Mutating a minibinder against a Phyllobacterium pilus assembly protein

The target was a pilus assembly protein from Phyllobacterium, or possibly one domain of it.

Target sequence: MMFLLGIIVFGWSMNAMSSVRYALEETSRALQLKNSLSQNEVEALVREHVSQLRLQNISVSLAFDQPDGGFRMAHVTATYAFVVEIPLIDQYPVSYAASITVPMIAP

Starting binder: SPAEERFDRYMDQLKARSDELAASGSREDALRFKALAEEILERVPDNEENKALRSFAAMGRKIVNAQLQ

The two are predicted to dock like this:
């Protein structure tokens, strides 16, 4: 009984991290389509996609490499934390930084 | 990065084994899940960049050990 709860909580925790990755992918597609999005707009889009999750200390950054040949790489990073509570065993705080890199037309 | 690729690969594997175990509840699947967790803790360096992955592996191992006891 506690075993099944532990595995379910484990799976939900992994699903939460997958949802953040998906949010980064969706936001990066929006960024590629609209080259003028600011860091604040990128952060707002990521937060909107993960608003249903109980994430802690979420921070989203947007950075660009030096342009090369009319293109530049955009780096979107989401840093976040959450606590995995496994009944009758322990609580596991997890912190992670997920990132995605996409090419964009340089301004 | 190599660390990000390792994280993605192992997390995909952990999720697959976790889903199998949740569906079957079998001892065989629990041991397969535990074996993967132990492989991660053996092969993945204990440093800051691998901390999250190793925490998931340790957590998974502890869940199975609690069940098997």
């Amino acid at each position: 009984m506690m075993f099944l709860l532990g595995i379910i909580v484990f799976g939900w925790s992994m699903n939460a991290m997958s949802s953040v990755r998906y949010a980064l992918e969706e936001t990066s597609r929006a960024l590629q389509l609209k080259n003028s999005l600011s860091q604040n707009e990128v952060e707002a889009l990521v937060r909107e996609h993960v608003s249903q999750l109980r994430l802690q200390n979420i921070s989203v950054s947007l950075a660009f490499d030096q342009p090369d040949g009319g293109f530049r790489m955009a780096h979107v990073t989401a840093t976040y934390a959450f606590v995995v509570e496994i009944p009758l065993i322990d609580q596991y705080p997890v912190s992670y930084a997920a990132s995605i890199t996409v090419p964009m037309i340089a301004p | 990065s190599p660390a990000e690729e390792r994280f993605d690969r192992y997390m995909d594997q952990l999720k697959a084994r976790s889903d199998e175990l949740a569906a079957s509840g079998s001892r065989e699947d629990a041991l397969r899940f535990k074996a993967l967790a132990e492989e991660i803790l053996e092969r993945v360096p204990d440093n800051e960049e691998n901390k999250a992955l190793r925490s998931f592996a340790a957590m998974g191992r502890k869940i199975v050990n609690a069940q098997l006891q």

All structures were modelled, and every call on whether binding rose, fell or held steady came from computation rather than measurement.

Q67I, in the binder's third helix, ranked about level with the starting design, which remained the incumbent. The glutamine had rested against target F3, and isoleucine reached both F3 and L4. Binder M11 and A66 also picked up target M17 and F3, respectively, while binder M59 lost target I86. A nonpolar side chain suits such greasy neighbours, but the gains and the loss may have cancelled.

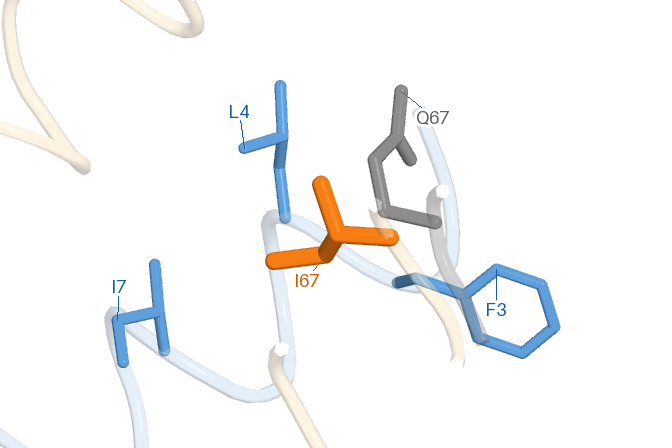
Q67I beside target F3, L4 and I7, with the old side chain gray, the new one orange and target residues blue. These views use one predicted model apiece and draw its polar contacts as dashes; some don't hold up in repeat predictions, and the text doesn't count them.

S18Y, in the first helix, was predicted to weaken binding. The small serine had sat against target F10, and with tyrosine there the complex could not be modelled reliably. There was probably too little room for a ring so close to the target helix.

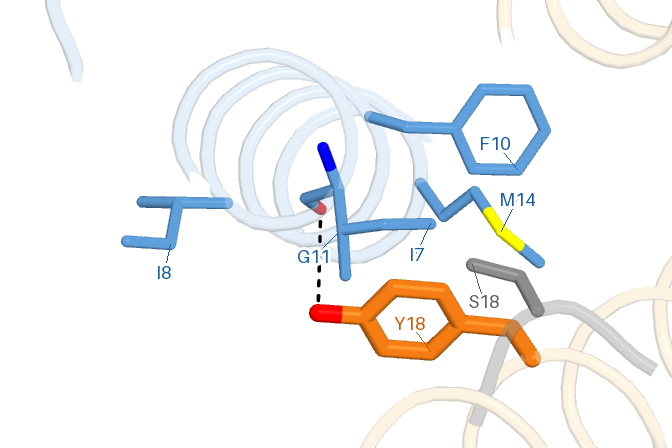
S18Y with target I7, I8, F10, G11 and M14.

F7M, also in the first helix, left predicted binding essentially unchanged and was not kept. Methionine met target Y96 just as phenylalanine had, while binder M11 gained target M17 and binder K62 gained target Y92. A flexible hydrophobic chain apparently served as well as an aromatic ring here.

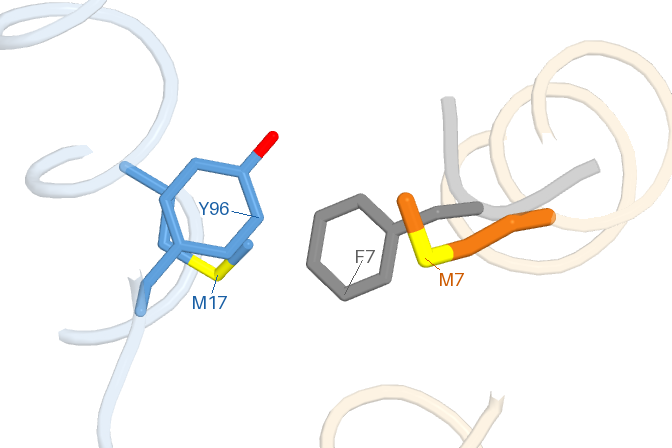
F7M with target M17 and Y96.

I63Y ranked lower than the incumbent. From the third helix, the isoleucine had nestled among target G6, F10 and I86, where helix and strand residues come together. The mutant gave no trustworthy binding arrangement. Glycine leaves a hollow on a helix surface, but this one was perhaps too small or too nonpolar for tyrosine.

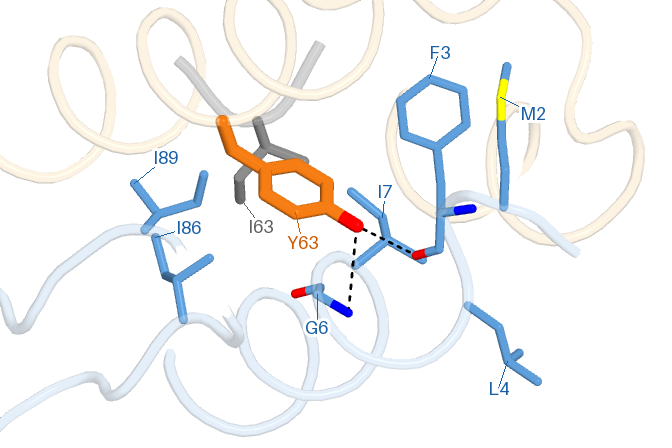
I63Y with target M2, F3, L4, G6, I7, I86 and I89.

With M59W, one turn earlier, predicted binding weakened. Methionine had bridged target F10 and the strand residues V84, I86 and Y92, whereas the tryptophan mutant could not be placed on the target with any certainty. Methionine can bend to fit an irregular pocket, which a broad, rigid indole likely could not.

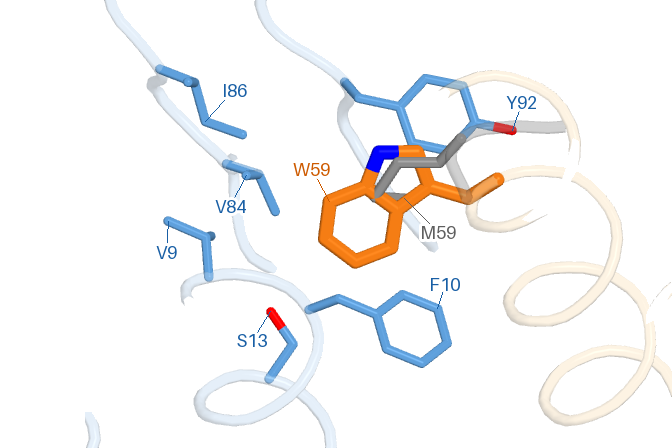
M59W with target V9, F10, S13, V84, I86 and Y92.

V64F ranked lower. This third-helix valine had no consistent contact with the target, yet replacing it left the modelled complex uncertain. The contacts offer no explanation, though a bulky ring might have disturbed the fit between the binder's own helices.

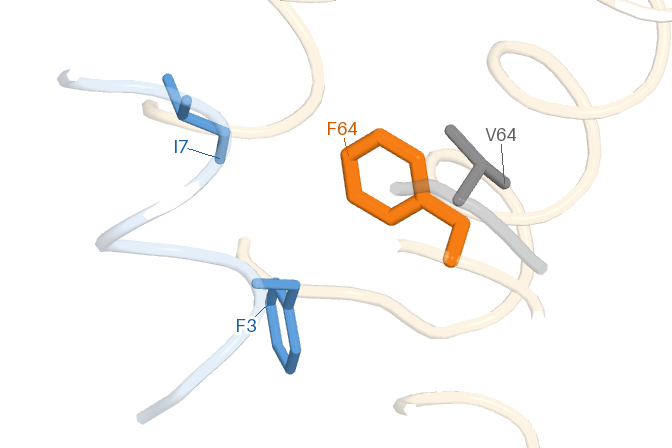
V64F with target F3 and I7.

F56Y and A66H, made together in the third helix, were predicted to strengthen binding, and this mutant became the incumbent. Tyrosine preserved the phenylalanine's contacts with target F10, S13, M14, M17 and V94, and added hydrogen bonding to both the side chain and backbone of S13. Histidine lay against target I89, as alanine had, and binder L14 lost target M14. A hydroxyl finding a polar partner in a greasy pocket was an appealing explanation, but this pair alone could not show which mutation mattered.

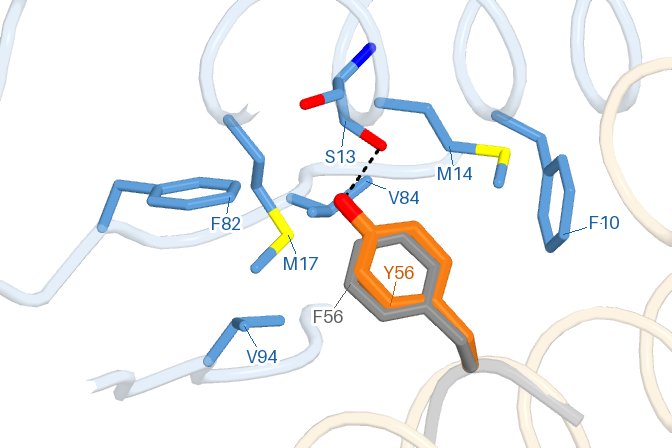
F56Y with target F10, S13, M14, M17, F82, V84 and V94.

A52L with S55N, both in the third helix, ranked below the new incumbent. Leucine added target M17 to the alanine's contact with Y96, while asparagine gave up the serine's faint touch on target P93. Elsewhere, binder D8 formed a salt bridge with target R21, and binder M11 and L14 reached target M17 and M14, respectively. However, binder F7 lost target Y96 and binder Y56 lost target V94. Leucine may have wedged those aromatics away from the strand, although either mutation could have been responsible.

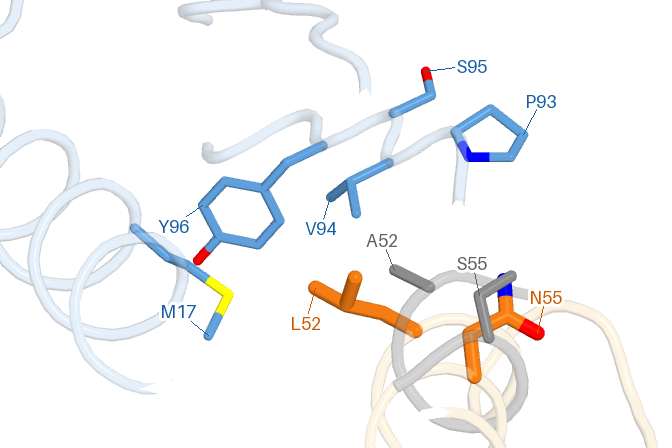
A52L and S55N with target M17, P93, V94, S95 and Y96.

K62E, in the third helix, ranked higher and was carried forward. Lysine had leaned on target I89 and formed a salt bridge with target D90, whereas glutamate only grazed I89 and Y92. The contacts do not account for this result, since an attractive charge pair disappeared. Exposed salt bridges often contribute little, and the charge reversal may have helped within the binder itself.

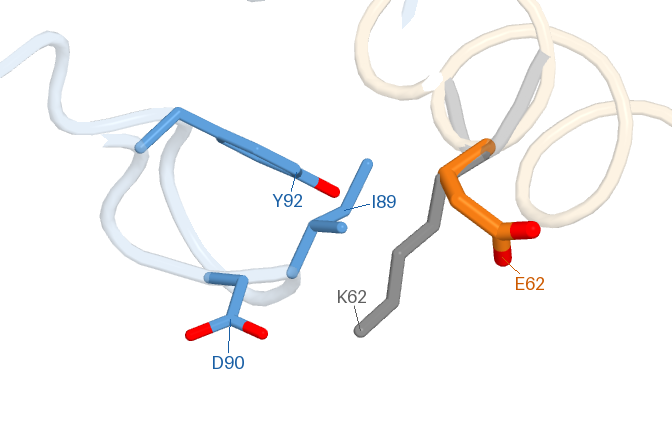
K62E with target I89, D90 and Y92.

A52T was predicted to weaken binding sharply. In the incumbent, alanine just brushed target V94, S95 and Y96. Threonine pressed against Y96 and hydrogen bonded to the S95 backbone, and binder Q67 gained a hydrogen bond to the backbone of target F3. These additions do not explain the drop. Still, both leucine and threonine had now appeared here in lower-ranked mutants, suggesting that the position preferred something small.

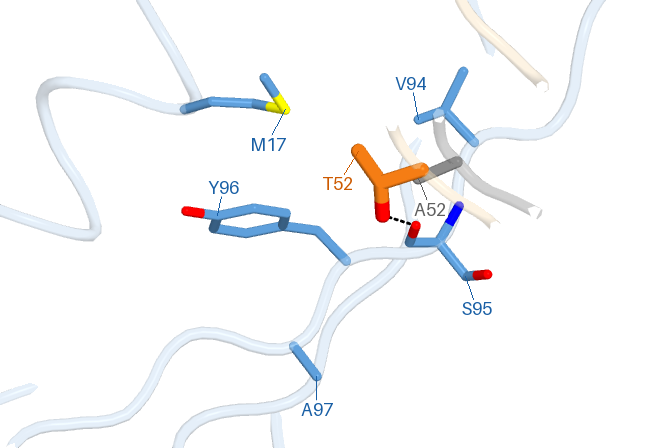
A52T with target M17, V94, S95, Y96 and A97.

Reverting the histidine with H66A made no clear difference to the ranking, so the incumbent kept H66. Either residue touched target I89. Since histidine was dispensable in this background, F56Y was the likely source of the earlier double mutant's gain.

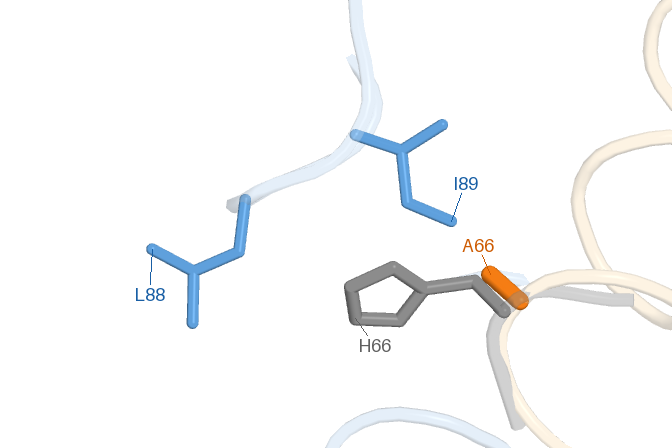
H66A with target L88 and I89.

E62H ranked far lower. Where glutamate had only skimmed target I89 and Y92, histidine settled against both and hydrogen bonded to Y92. Again the contacts at this position failed to explain the outcome. Glutamate had now outranked both lysine and histidine, so its negative charge may have counted for more than closeness to the target.

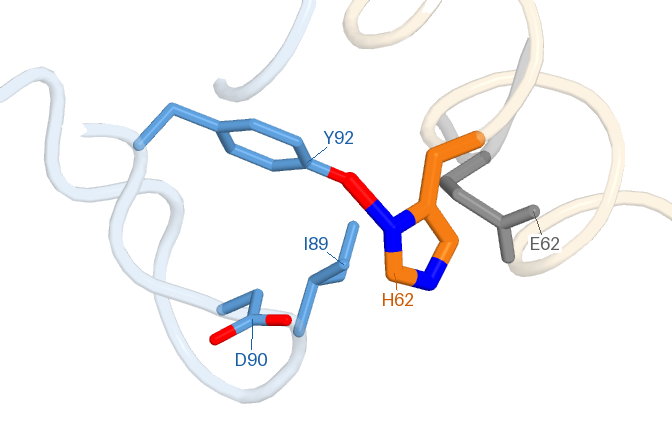
E62H with target I89, D90 and Y92.

M11Q, in the first helix, caused a large drop in predicted binding. Methionine had lain against target M14, and the glutamine mutant had no dependable placement. The two side chains are similar in length, which points to polarity as the problem: an amide pays a price for leaving water, and a methionine neighbour offers little in return.

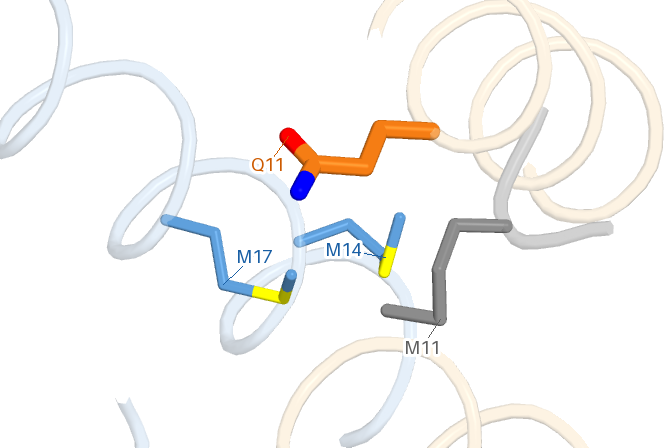
M11Q with target M14 and M17.

I63S ranked far below the incumbent. Isoleucine had filled the space among target G6, F10, I86 and I89, and with serine no convincing complex emerged. Serine presumably left that hydrophobic pocket underfilled. Taken with I63Y, this suggested a need for a medium-sized, nonpolar side chain.

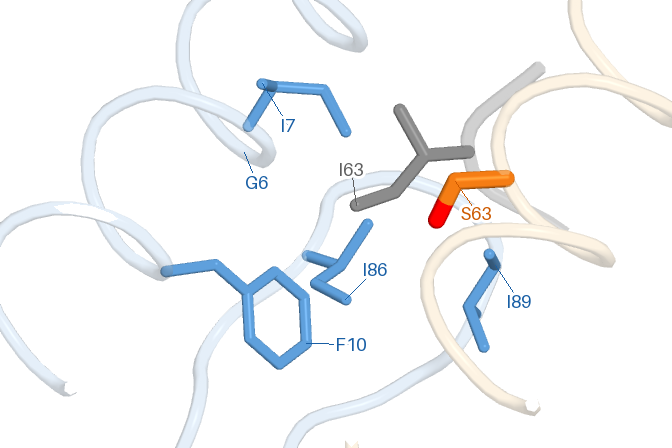
I63S with target G6, I7, F10, I86 and I89.

Y56Q combined with E62W was predicted to weaken binding. Glutamine hydrogen bonded to target S13 and Y96 and touched M14, M17 and Y96, but lacked the tyrosine's contacts with F10, V94 and the S13 backbone. Tryptophan spread over target I89, D90, Q91 and Y92, much more than glutamate had. The binder shifted on the target: its M59 traded target I86 for V94, its F7 lost target Y96, and its Q67 hydrogen bonded to the target F3 backbone. Losing the ring, the glutamate or both could have caused the decline.

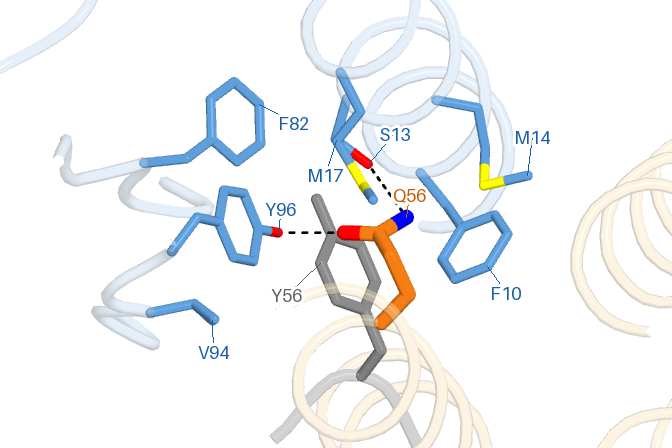
Y56Q with target F10, S13, M14, M17, F82, V94 and Y96.

F7Y and K15Q, paired in the first helix, ranked much lower. Phenylalanine had contacted target M17 and Y96, and lysine had run alongside target M14. The mutant's position on the target was unresolved. An unpaired hydroxyl or the loss of lysine's long hydrocarbon stem might have hurt, but neither mutation was tried alone.

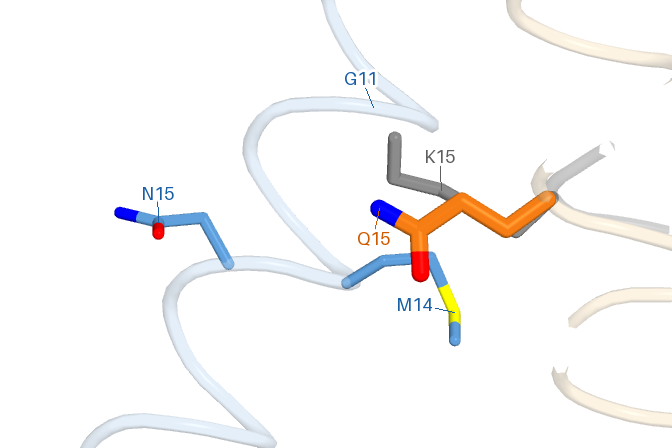
K15Q with target G11, M14 and N15.

Q67I, tried again on the current incumbent, ranked higher and was kept. As before, isoleucine touched target F3 and L4 where glutamine had reached only F3. Binder E62 now met target I89 and hydrogen bonded to Y92, while also coming close to the like-charged D90. Binder Y56 lost its close packing with target S13 but retained the hydrogen bonding. This time binder M59 kept target I86, which may be why the extra hydrophobic contact paid off.

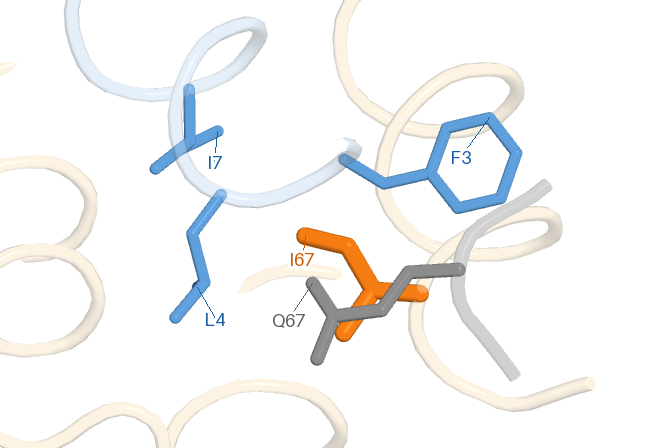
Q67I with target F3, L4 and I7.

Repeating M11Q with I67 in place was again predicted to weaken binding greatly. The methionine's contact with target M14 gave way to a complex that could not be modelled with confidence. The improvement at the other end of the interface evidently did not compensate for a polar residue here.

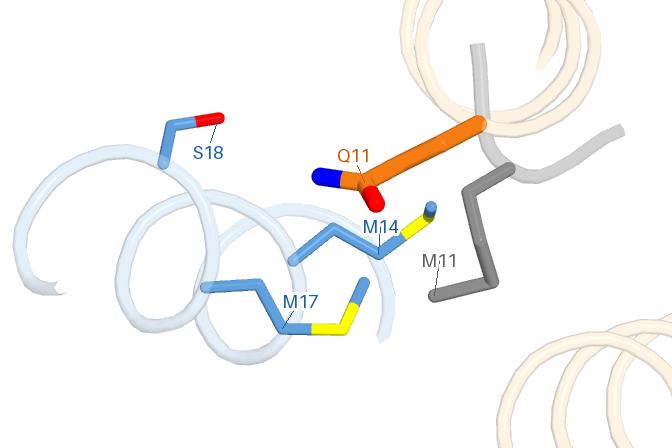
M11Q with target M14, M17 and S18.

S55T ranked higher and became the incumbent. Serine had no persistent target contact at this stage, while threonine lightly touched target Y92, P93 and V94. Binder E62 lost its contact with target I89 and its hydrogen bond to Y92, and moved away from D90. The added methyl may have fitted the strand surface, or easing the charge repulsion may have helped, but such light contacts do not settle the matter.

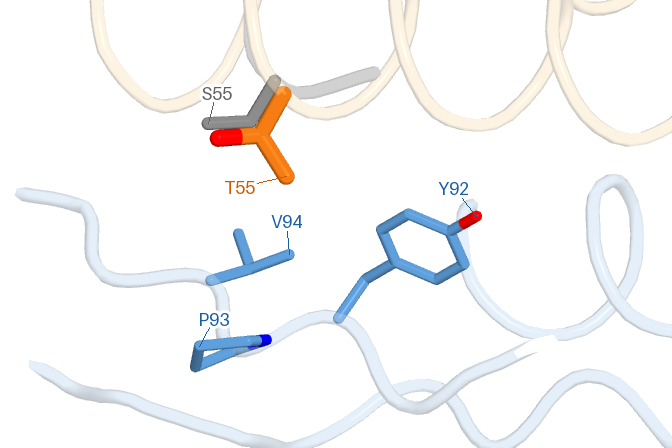
S55T with target Y92, P93 and V94.

That mutant was the best overall, carrying S55T, F56Y, K62E, A66H and Q67I. It ranked far above the starting design, and its interface was predicted with confidence.

Final binder: SPAEERFDRYMDQLKARSDELAASGSREDALRFKALAEEILERVPDNEENKALRTYAAMGREIVNHILQ

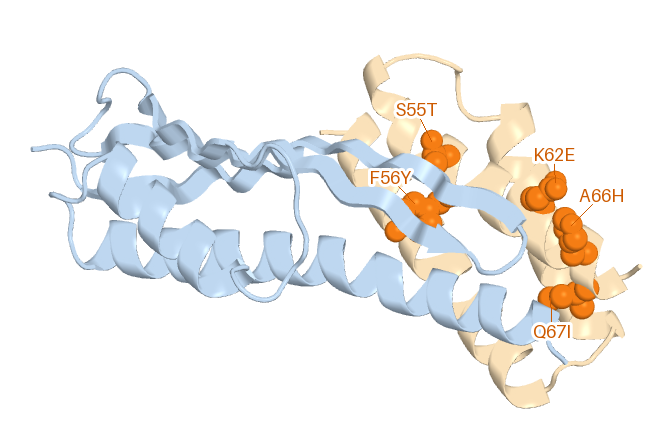
The final complex, with the target pale blue, the binder pale orange and side chains that differ from the start as orange spheres.

For this target, the predictions favor a mostly hydrophobic binder face whose side chains are closely matched in size to their pockets. The third helix carries the centre, with Y56 against target F10, M14, M17 and V94 and hydrogen bonded to S13, flexible M59 over target F10, V84, I86 and Y92, and medium-sized I63 between target G6, I7, F10, I86 and I89. Binder M11 should stay nonpolar against target M14, and position 7 accepts phenylalanine or methionine beside target Y96. Binder L14, L21 and F33 also cover the target helix, though they were never varied.

Around that centre, the predictions favor small residues at binder positions 18 and 52, threonine at 55, glutamate at 62 and, once the other gains are present, isoleucine at 67 near target F3. Position 66 tolerates alanine or histidine. They disfavor large rings at 18, 59, 63 and 64, glutamine at 11, serine at 63, threonine at 52 and histidine at 62. An extra hydrogen bond or salt bridge is not enough reason to keep a mutation, since several lower-ranked mutants gained one.